# A helical minibinder against a DUF3757 domain-containing protein

The surface covered by the binder on this DUF3757 domain-containing protein consisted mostly of strands, where aliphatic side chains lay among arginines and acidic residues, together with a loop bearing an alanine and a phenylalanine. The 63-residue starting design met this surface with its second helix, while its third helix reached the loop. All complexes described here were modelled, and every binding outcome was a prediction from those models rather than a measurement.

Target sequence: MIKKIVCMCLLAAAGIAQAKADQGCPYPSSIRYVQGYFQATDGQVHWRSSEVGHRDFIDVFIGALFTPGKGQERVDGYLERCIYRTGGGQVVALRYGGSREVDSMSLTGTLHWRLASDAFGQPAYICQDSQPDNCSFTVRHSKP

Starting binder sequence: MSKEEKELEKEIKKLAKAVYKKMKKNGKSEIEEAFIQIKFERAKNEKELKAFLKALKRLKEQV

In silico complex, binder last:
């Protein structure tokens, strides 16, 4: 009787732990210039810049941009870019990607994300922090 | 990509470099530069590239 109850509790804990994973922007040290792109891989997640015509390295993390959900909400939006400065002083932005289709994303590091307007008047959440993992979010995948 | 789209992209890249220099001189955040890069990436055809070029010209005057 007691053994069955303990097994059920362990299964429930394992299921909860697998349902949630906070993510941040990749650390500069994990980003490589490969075949014209700045790229980083973190498990199934693949970050990639637009094409850059010259080899360089990522020097420092600048911040991140998030497109809000309906009504300027922190939930059900999407992470636009993680933003870096290169050794040569260029601004480079990496896009979230990977093999799993994304349904939506939601912000978690609420103290680090603020609502602002972009240069063209559109709403966006901005994270300006020296630590990439403070610009945190979660991902809802459409299907496993 | 068409010849017209390639010429528009070349003009936009040149103008964007001038805008980035002016933004840096005027103390604008590098996040502002990233907004411009993202908007450029989203322009998929000649119509959208022309609209972006026009917007970028206005932004240069305001920076």
């Amino acid at each position: 009787m007691i053994k069955k109850i303990v097994c059920m509790c362990l299964l429930a804990a394992a299921g909860i732990a697998q349902a949630k994973a906070d993510q941040g922007c990749p650390y500069p040290s994990s980003i490589r210039y490969v075949q014209g792109y700045f790229q980083a891989t973190d498990g199934q997640v693949h970050w990639r810049s637009s094409e850059v015509g010259h080899r360089d390295f990522i020097d420092v993390f600048i911040g991140a941009l998030f497109t809000p959900g309906k009504g300027q909400e922190r939930v059900d939006g999407y992470l636009e870019r993680c933003i870096y400065r290169t050794g040569g002083g260029q601004v480079v932005a990496l896009r979230y990607g990977g093999s799993r289709e994304v349904d939506s994303m939601s912000l978690t590091g609420t103290l680090h994300w603020r609502l602002a307007s972009d240069a063209f008047g559109q709403p966006a959440y901005i994270c300006q922090d020296s630590q990439p993992d403070n610009c945190s979010f979660t991902v809802r995948h459409s299907k496993p | 990509m068409s010849k017209e789209e390639k010429e528009l992209e070349k003009e936009i890249k040149k103008l964007a470099k001038a805008v980035y220099k002016k933004m840096k001189k005027n103390g604008k955040s590098e996040i502002e530069e990233a907004f411009i890069q993202i908007k450029f990436e989203r322009a998929k055809n000649e119509k959208e590239l022309k609209a972006f070029l026009k917007a970028l010209k206005r932004l240069k005057e305001q920076v």

Each mutant was made from, and compared with, the best binder so far, called the working design.

## 1. Positions 32 and 33

Changing E to R at position 32 and E to K at position 33, both in the second helix, made predicted affinity much lower. The glutamates had grazed the target's A119 and rested on its V91, respectively, but neither basic replacement kept a steady contact. Binder I31 also left target I83. Reversing two charges may have been unfavorable near an arginine-bearing surface.

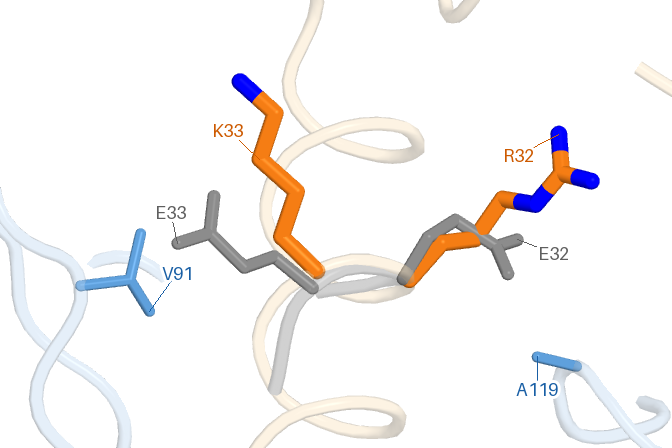
E32R and E33K near target V91 and A119, with old side chains in gray, new ones in orange and target residues in blue. In every panel, a dashed line is a polar contact in that particular model; the text follows the consensus of the predictions, so the two can differ.

## 2. Positions 32 and 36

With E to D at position 32 and I to R at position 36, predicted affinity was far lower. D32 settled against the target's A119, as did binder L59, and R36 lay on target F120 as the isoleucine had. However, binder I31 again lost target I83. A charged group may have been a poor substitute for hydrocarbon beside the aromatic ring.

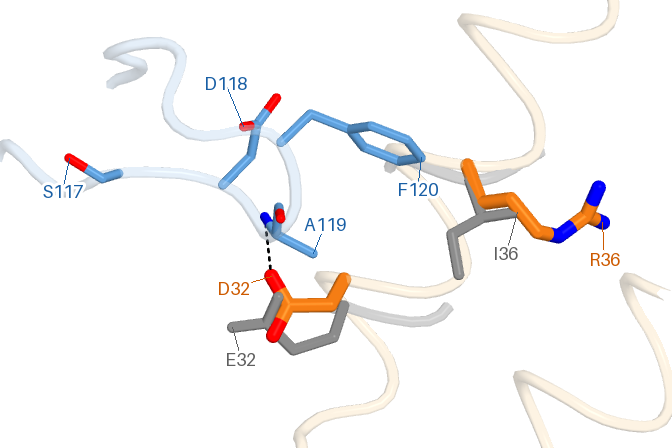
I36R and E32D beside target S117, D118, A119 and F120.

## 3. Positions 35 and 39

Predicted affinity was higher after changing F to S at position 35 and K to Y at position 39, and this mutant became the working design. F35 had touched the target's L65, D118, A119, A124 and I126, whereas the small serine reached only A119. Like the lysine before it, Y39 lay against target F120, but it also packed on D118 and formed a hydrogen bond with it. Tyrosine plausibly suited this mixed aromatic and acidic patch, although its contribution could not be separated from the serine's.

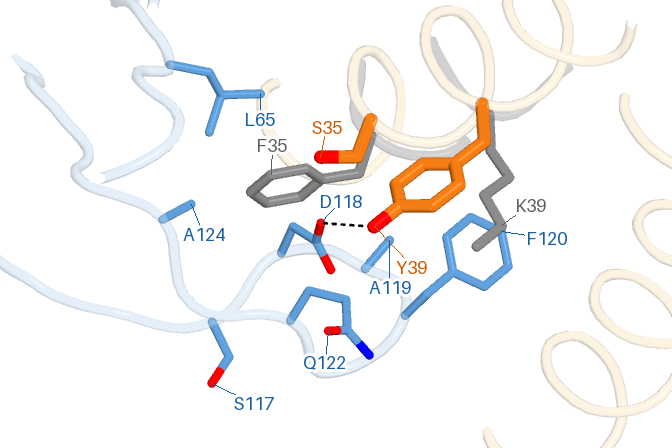
F35S and K39Y among target residues including L65, D118, A119 and F120.

## 4. Positions 30 and 38

The combination of E to Q at position 30 and I to W at position 38 gave a much lower predicted affinity, and the binder could not be placed reliably. E30 had lain on the target's I62 and V91 and formed a salt bridge with R85, while I38 had rested on target R81. Loss of the charge, the bulk of the indole, or both could have been responsible.

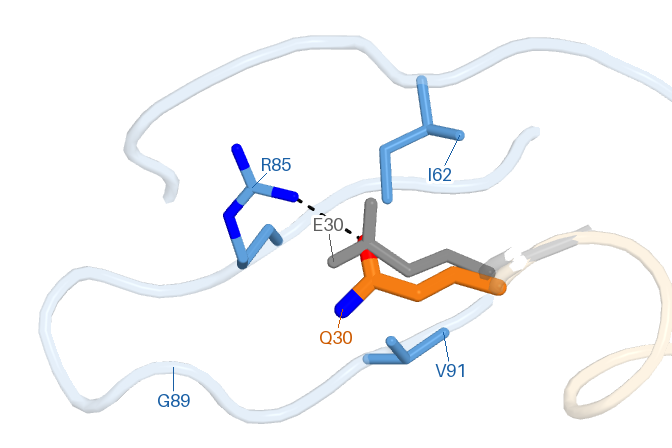
E30Q near target I62, R85, G89 and V91.

## 5. Positions 31 and 41

Changing I to R at position 31 and E to H at position 41 also left predicted affinity far lower, with no dependable binding geometry. I31 had nestled among the target's L65, I83, I126 and Q128, a largely nonpolar setting likely to disfavor a charge. E41 had hydrogen-bonded to target S50 and paired with R81 and R95, salt bridges that histidine could not supply.

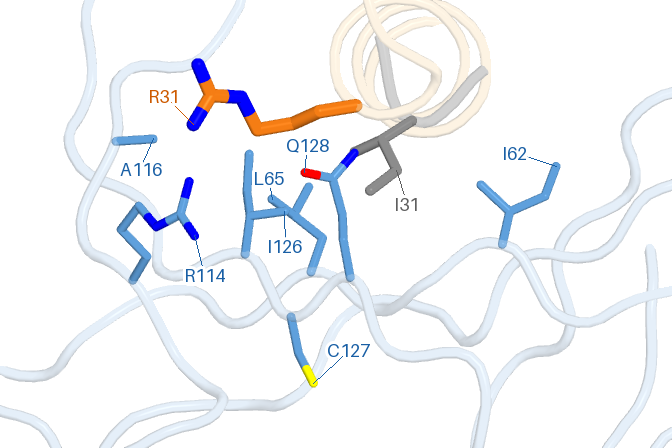
I31R near target residues including I62, L65, I126 and Q128.

## 6. Position 41

A single change, E to K at position 41, left predicted affinity about the same, and the working design was retained. The lysine only brushed the target's S50 and R81, giving up the hydrogen bond and both salt bridges, while binder I36 gained a contact with target A119. Those polar bonds apparently contributed little overall, which made R31 the likelier cause of the preceding result.

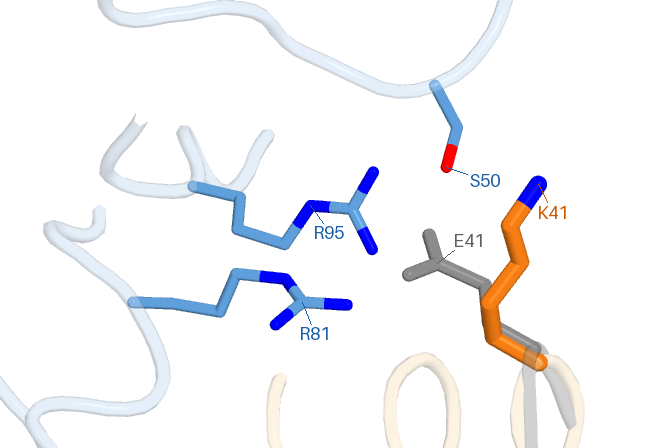
E41K beside target S50, R81 and R95.

## 7. Position 32

On its own, E to D at position 32 gave a higher predicted affinity and was carried forward. The shorter side chain kept the negative charge and turned a glancing contact with the target's A119 into steady packing, perhaps by fitting closer to the loop. This pointed to R36 as the liability in mutant 2, though that mutant had a different background.

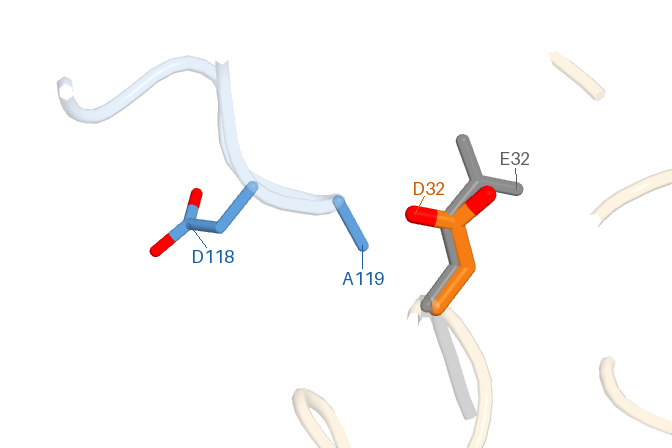
E32D next to target D118 and A119.

## 8. Position 58

Predicted affinity was essentially unchanged by R to K at position 58, in the third helix, and the change was not kept. Neither basic residue made lasting contact with the target. Binder I31 lost its contact with target I126 at no evident cost.

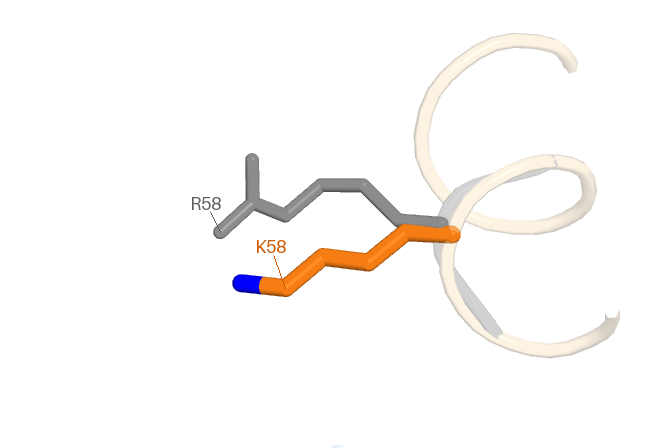
R58K, with no target residue close enough to be drawn.

## 9. Positions 39 and 42

Changing Y to L at position 39 and R to I at position 42 produced a much lower predicted affinity. Leucine still lay on the target's F120 but lost both the packing and the hydrogen bond with D118. I42 made no steady contact where arginine had paired with target E80, and binder I31 slipped off target L65. Two acidic target residues thus lost their polar partners, a likely reason for the decline.

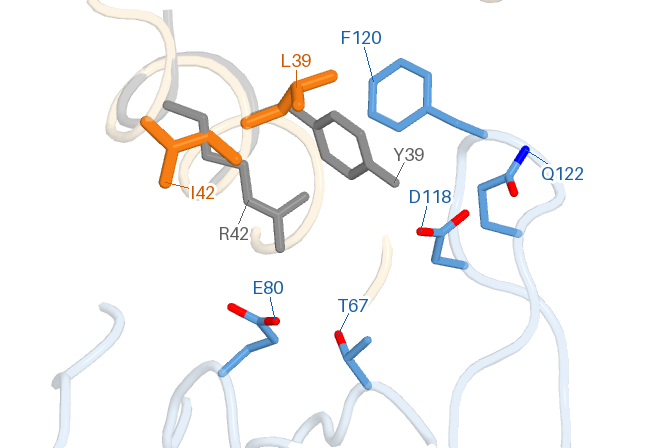
Y39L and R42I near target T67, E80, D118, F120 and Q122.

## 10. Position 44

For K to L at position 44, predicted affinity was far lower, and the model settled on no trustworthy arrangement. This lysine sat in a binder loop and had no steady contact with the target, so the interface did not explain the result. An effect on the binder's own fold was possible.

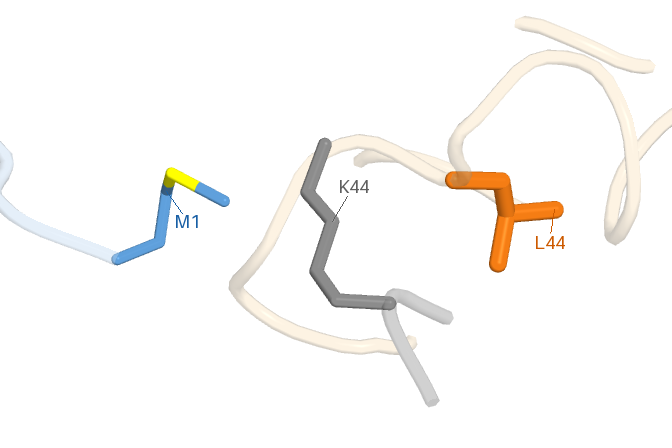
K44L laid onto the earlier design's pose, with target M1 drawn.

## 11. Positions 36 and 59

Together, I to L at position 36 and L to W at position 59 made predicted affinity much lower. L36 kept the contact with the target's F120 and added A119. W59 abandoned F120, instead lying on A119 and hydrogen-bonding to its backbone, while binder D32 lost its hold on that alanine. The new contacts may have crowded a loop that was already well fitted.

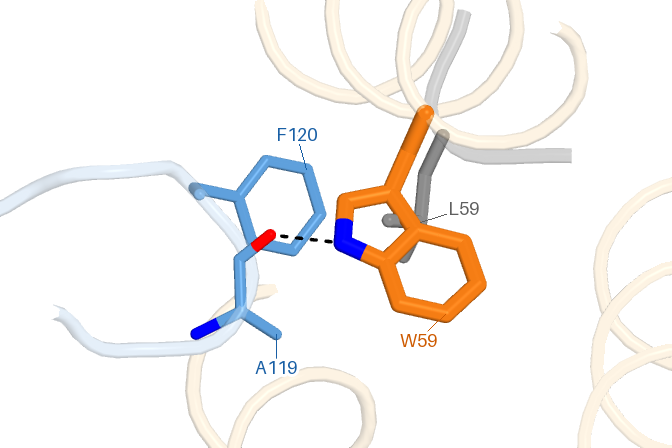
L59W beside target A119 and F120.

## 12. Positions 34 and 56

Predicted affinity was far lower with A to M at position 34 and L to I at position 56. Alanine had touched only the target's I83, and methionine extended to V91, V92 and A93 as well. Position 56 only skimmed target F120 in either form. Binder I36 gained target A119, but binder I31 lost target L65, D32 lost A119, and Q37 lost its hydrogen bond to the V91 backbone. The longer methionine may have pried the helix out of position.

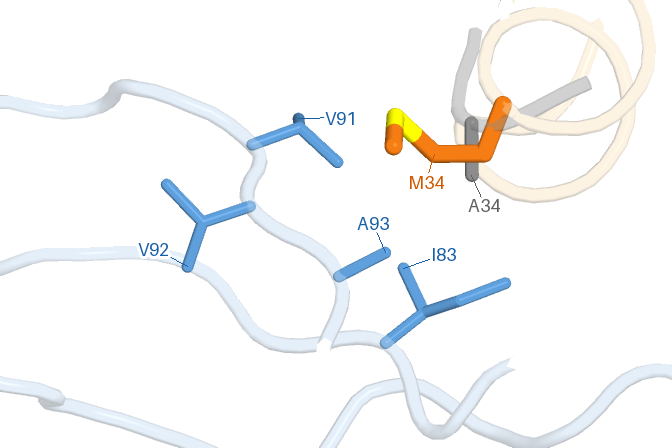
A34M against target I83, V91, V92 and A93.

## 13. Positions 36 and 55

Changing I to V at position 36 and A to K at position 55 yielded a higher predicted affinity, and both changes entered the working design. Both positions touched the target's F120 before and after, so the contacts gave no clear explanation. The smaller valine might have eased the fit, or the lysine's long chain might have covered more of the ring.

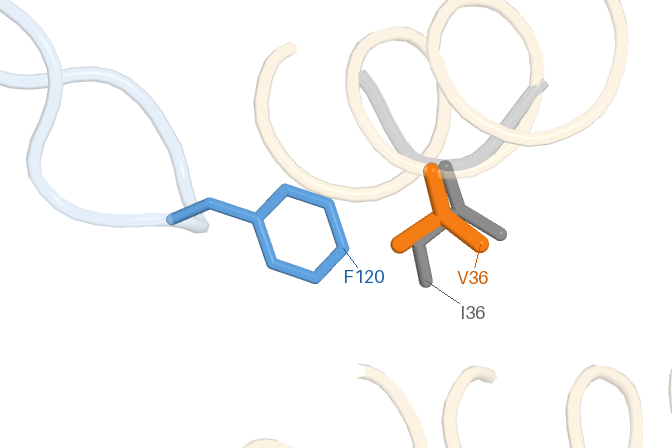
I36V next to target F120.

## 14. Position 38

Predicted affinity was lower after I to Y at position 38. The tyrosine stayed on the target's R81 and added packing and a hydrogen bond with E80, but binder R42 lost its salt bridge to that glutamate. The exchange of partners appeared to be unfavorable.

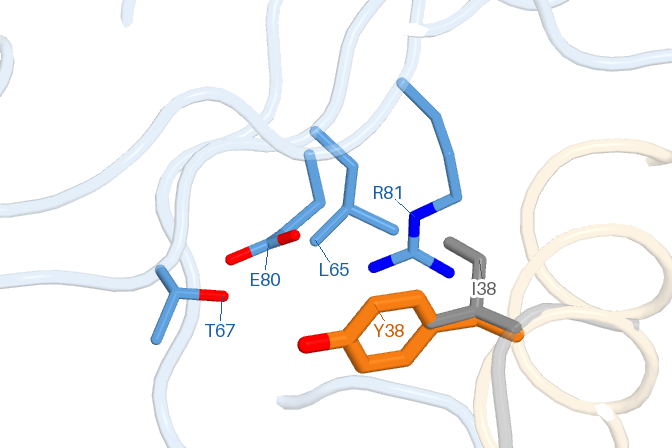
I38Y near target L65, T67, E80 and R81.

## 15. Positions 32 and 38

D to S at position 32 with I to W at position 38 likewise gave a lower predicted affinity. S32 only grazed the target's A119, although binder S35 gained a hydrogen bond to that residue's backbone. Like tyrosine, W38 lay on target E80 and R81 and hydrogen-bonded to E80, and the salt bridge from binder R42 disappeared. The repeated pattern suggested that large aromatics here competed with the arginine.

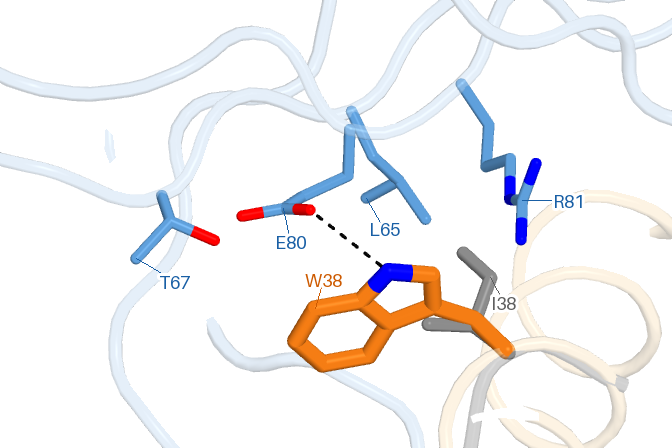
I38W near target L65, T67, E80 and R81.

## 16. Position 52

Changing F to K at position 52, in the third helix, left predicted affinity much lower. The phenylalanine had packed against the target's F120, whereas lysine found no steady partner. Binder S35 gained a hydrogen bond to the backbone of target A119, but binder I31 lost target L65, D32 lost A119, and Y39 lost its hydrogen bond to D118. These scattered losses suggested that the ring helped seat the whole binder.

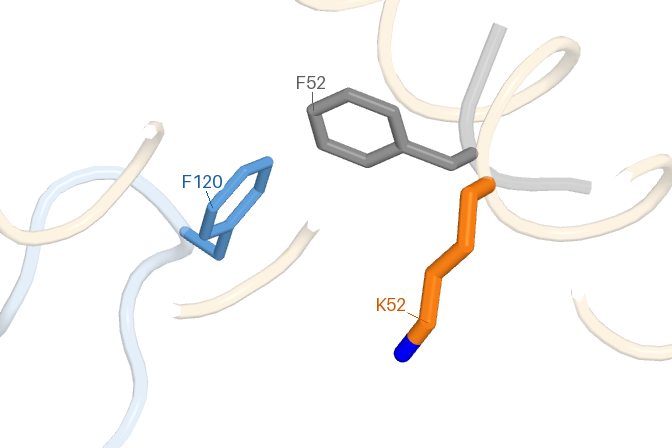
F52K beside target F120.

## 17. Positions 33 and 39

With E to D at position 33 and Y to H at position 39, predicted affinity was lower. D33 preserved the contact with the target's V91. H39 still touched target F120 and hydrogen-bonded to D118, but no longer packed on the aspartate. Binder S35 gained a hydrogen bond to the backbone of target A119, while binder L59 lost contact with that residue. The smaller ring may have filled the site less well, though neither change was tried alone.

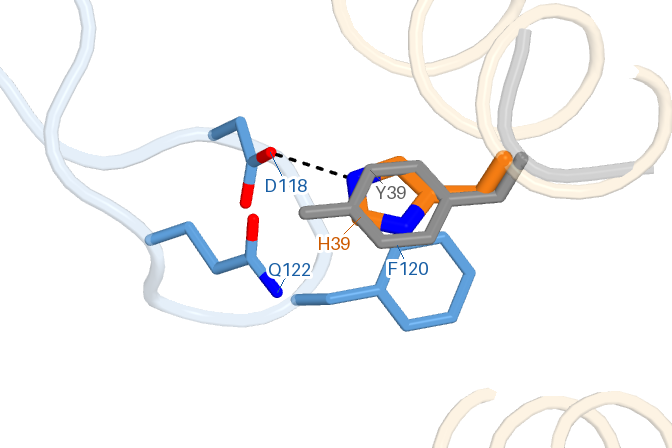
Y39H near target D118, F120 and Q122.

## What this target asked of a binder

The best design was mutant 13, with a confidently modelled interface and a much higher predicted affinity than the start. It carried E to D at position 32, F to S at 35, I to V at 36, K to Y at 39 and A to K at 55.

Final binder sequence: MSKEEKELEKEIKKLAKAVYKKMKKNGKSEIDEASVQIYFERAKNEKELKAFLKKLKRLKEQV

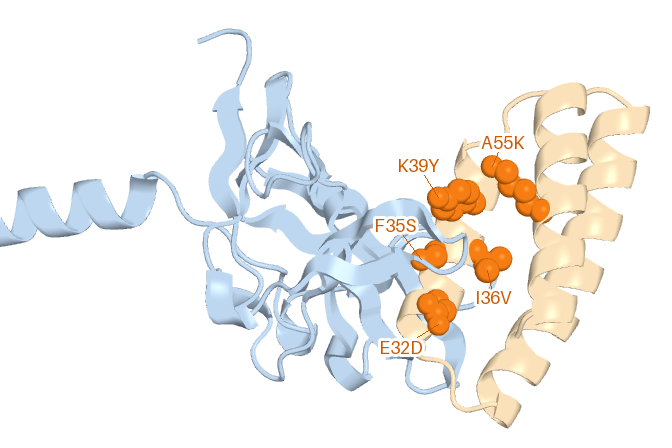
The final complex, with the target in pale blue, the binder in pale orange and side chains that differ from the start as orange spheres.

The predictions favored a close fit around the target's D118–F120 loop, where all the retained changes lay. Single changes supported a short acidic side chain at binder position 32, against target A119, and a phenylalanine rather than lysine at 52, against target F120. Evidence from paired changes favored serine at 35, a compact hydrophobe at 36, a hydrogen-bonding tyrosine at 39, lysine at 55 and leucine at 59.

Along the strands, the favored designs kept binder I31 in its nonpolar patch, a small residue at 34, and an aliphatic residue at 38 that left R42 paired with target E80. They also kept acids at binder positions 30 and 33, whereas the salt bridges from 41 appeared dispensable. The models argued against arginine at 31 or 36, basic residues at 32 and 33, leucine at 44, and extra bulk at 34, 38 or 59, where new contacts came at the expense of existing ones.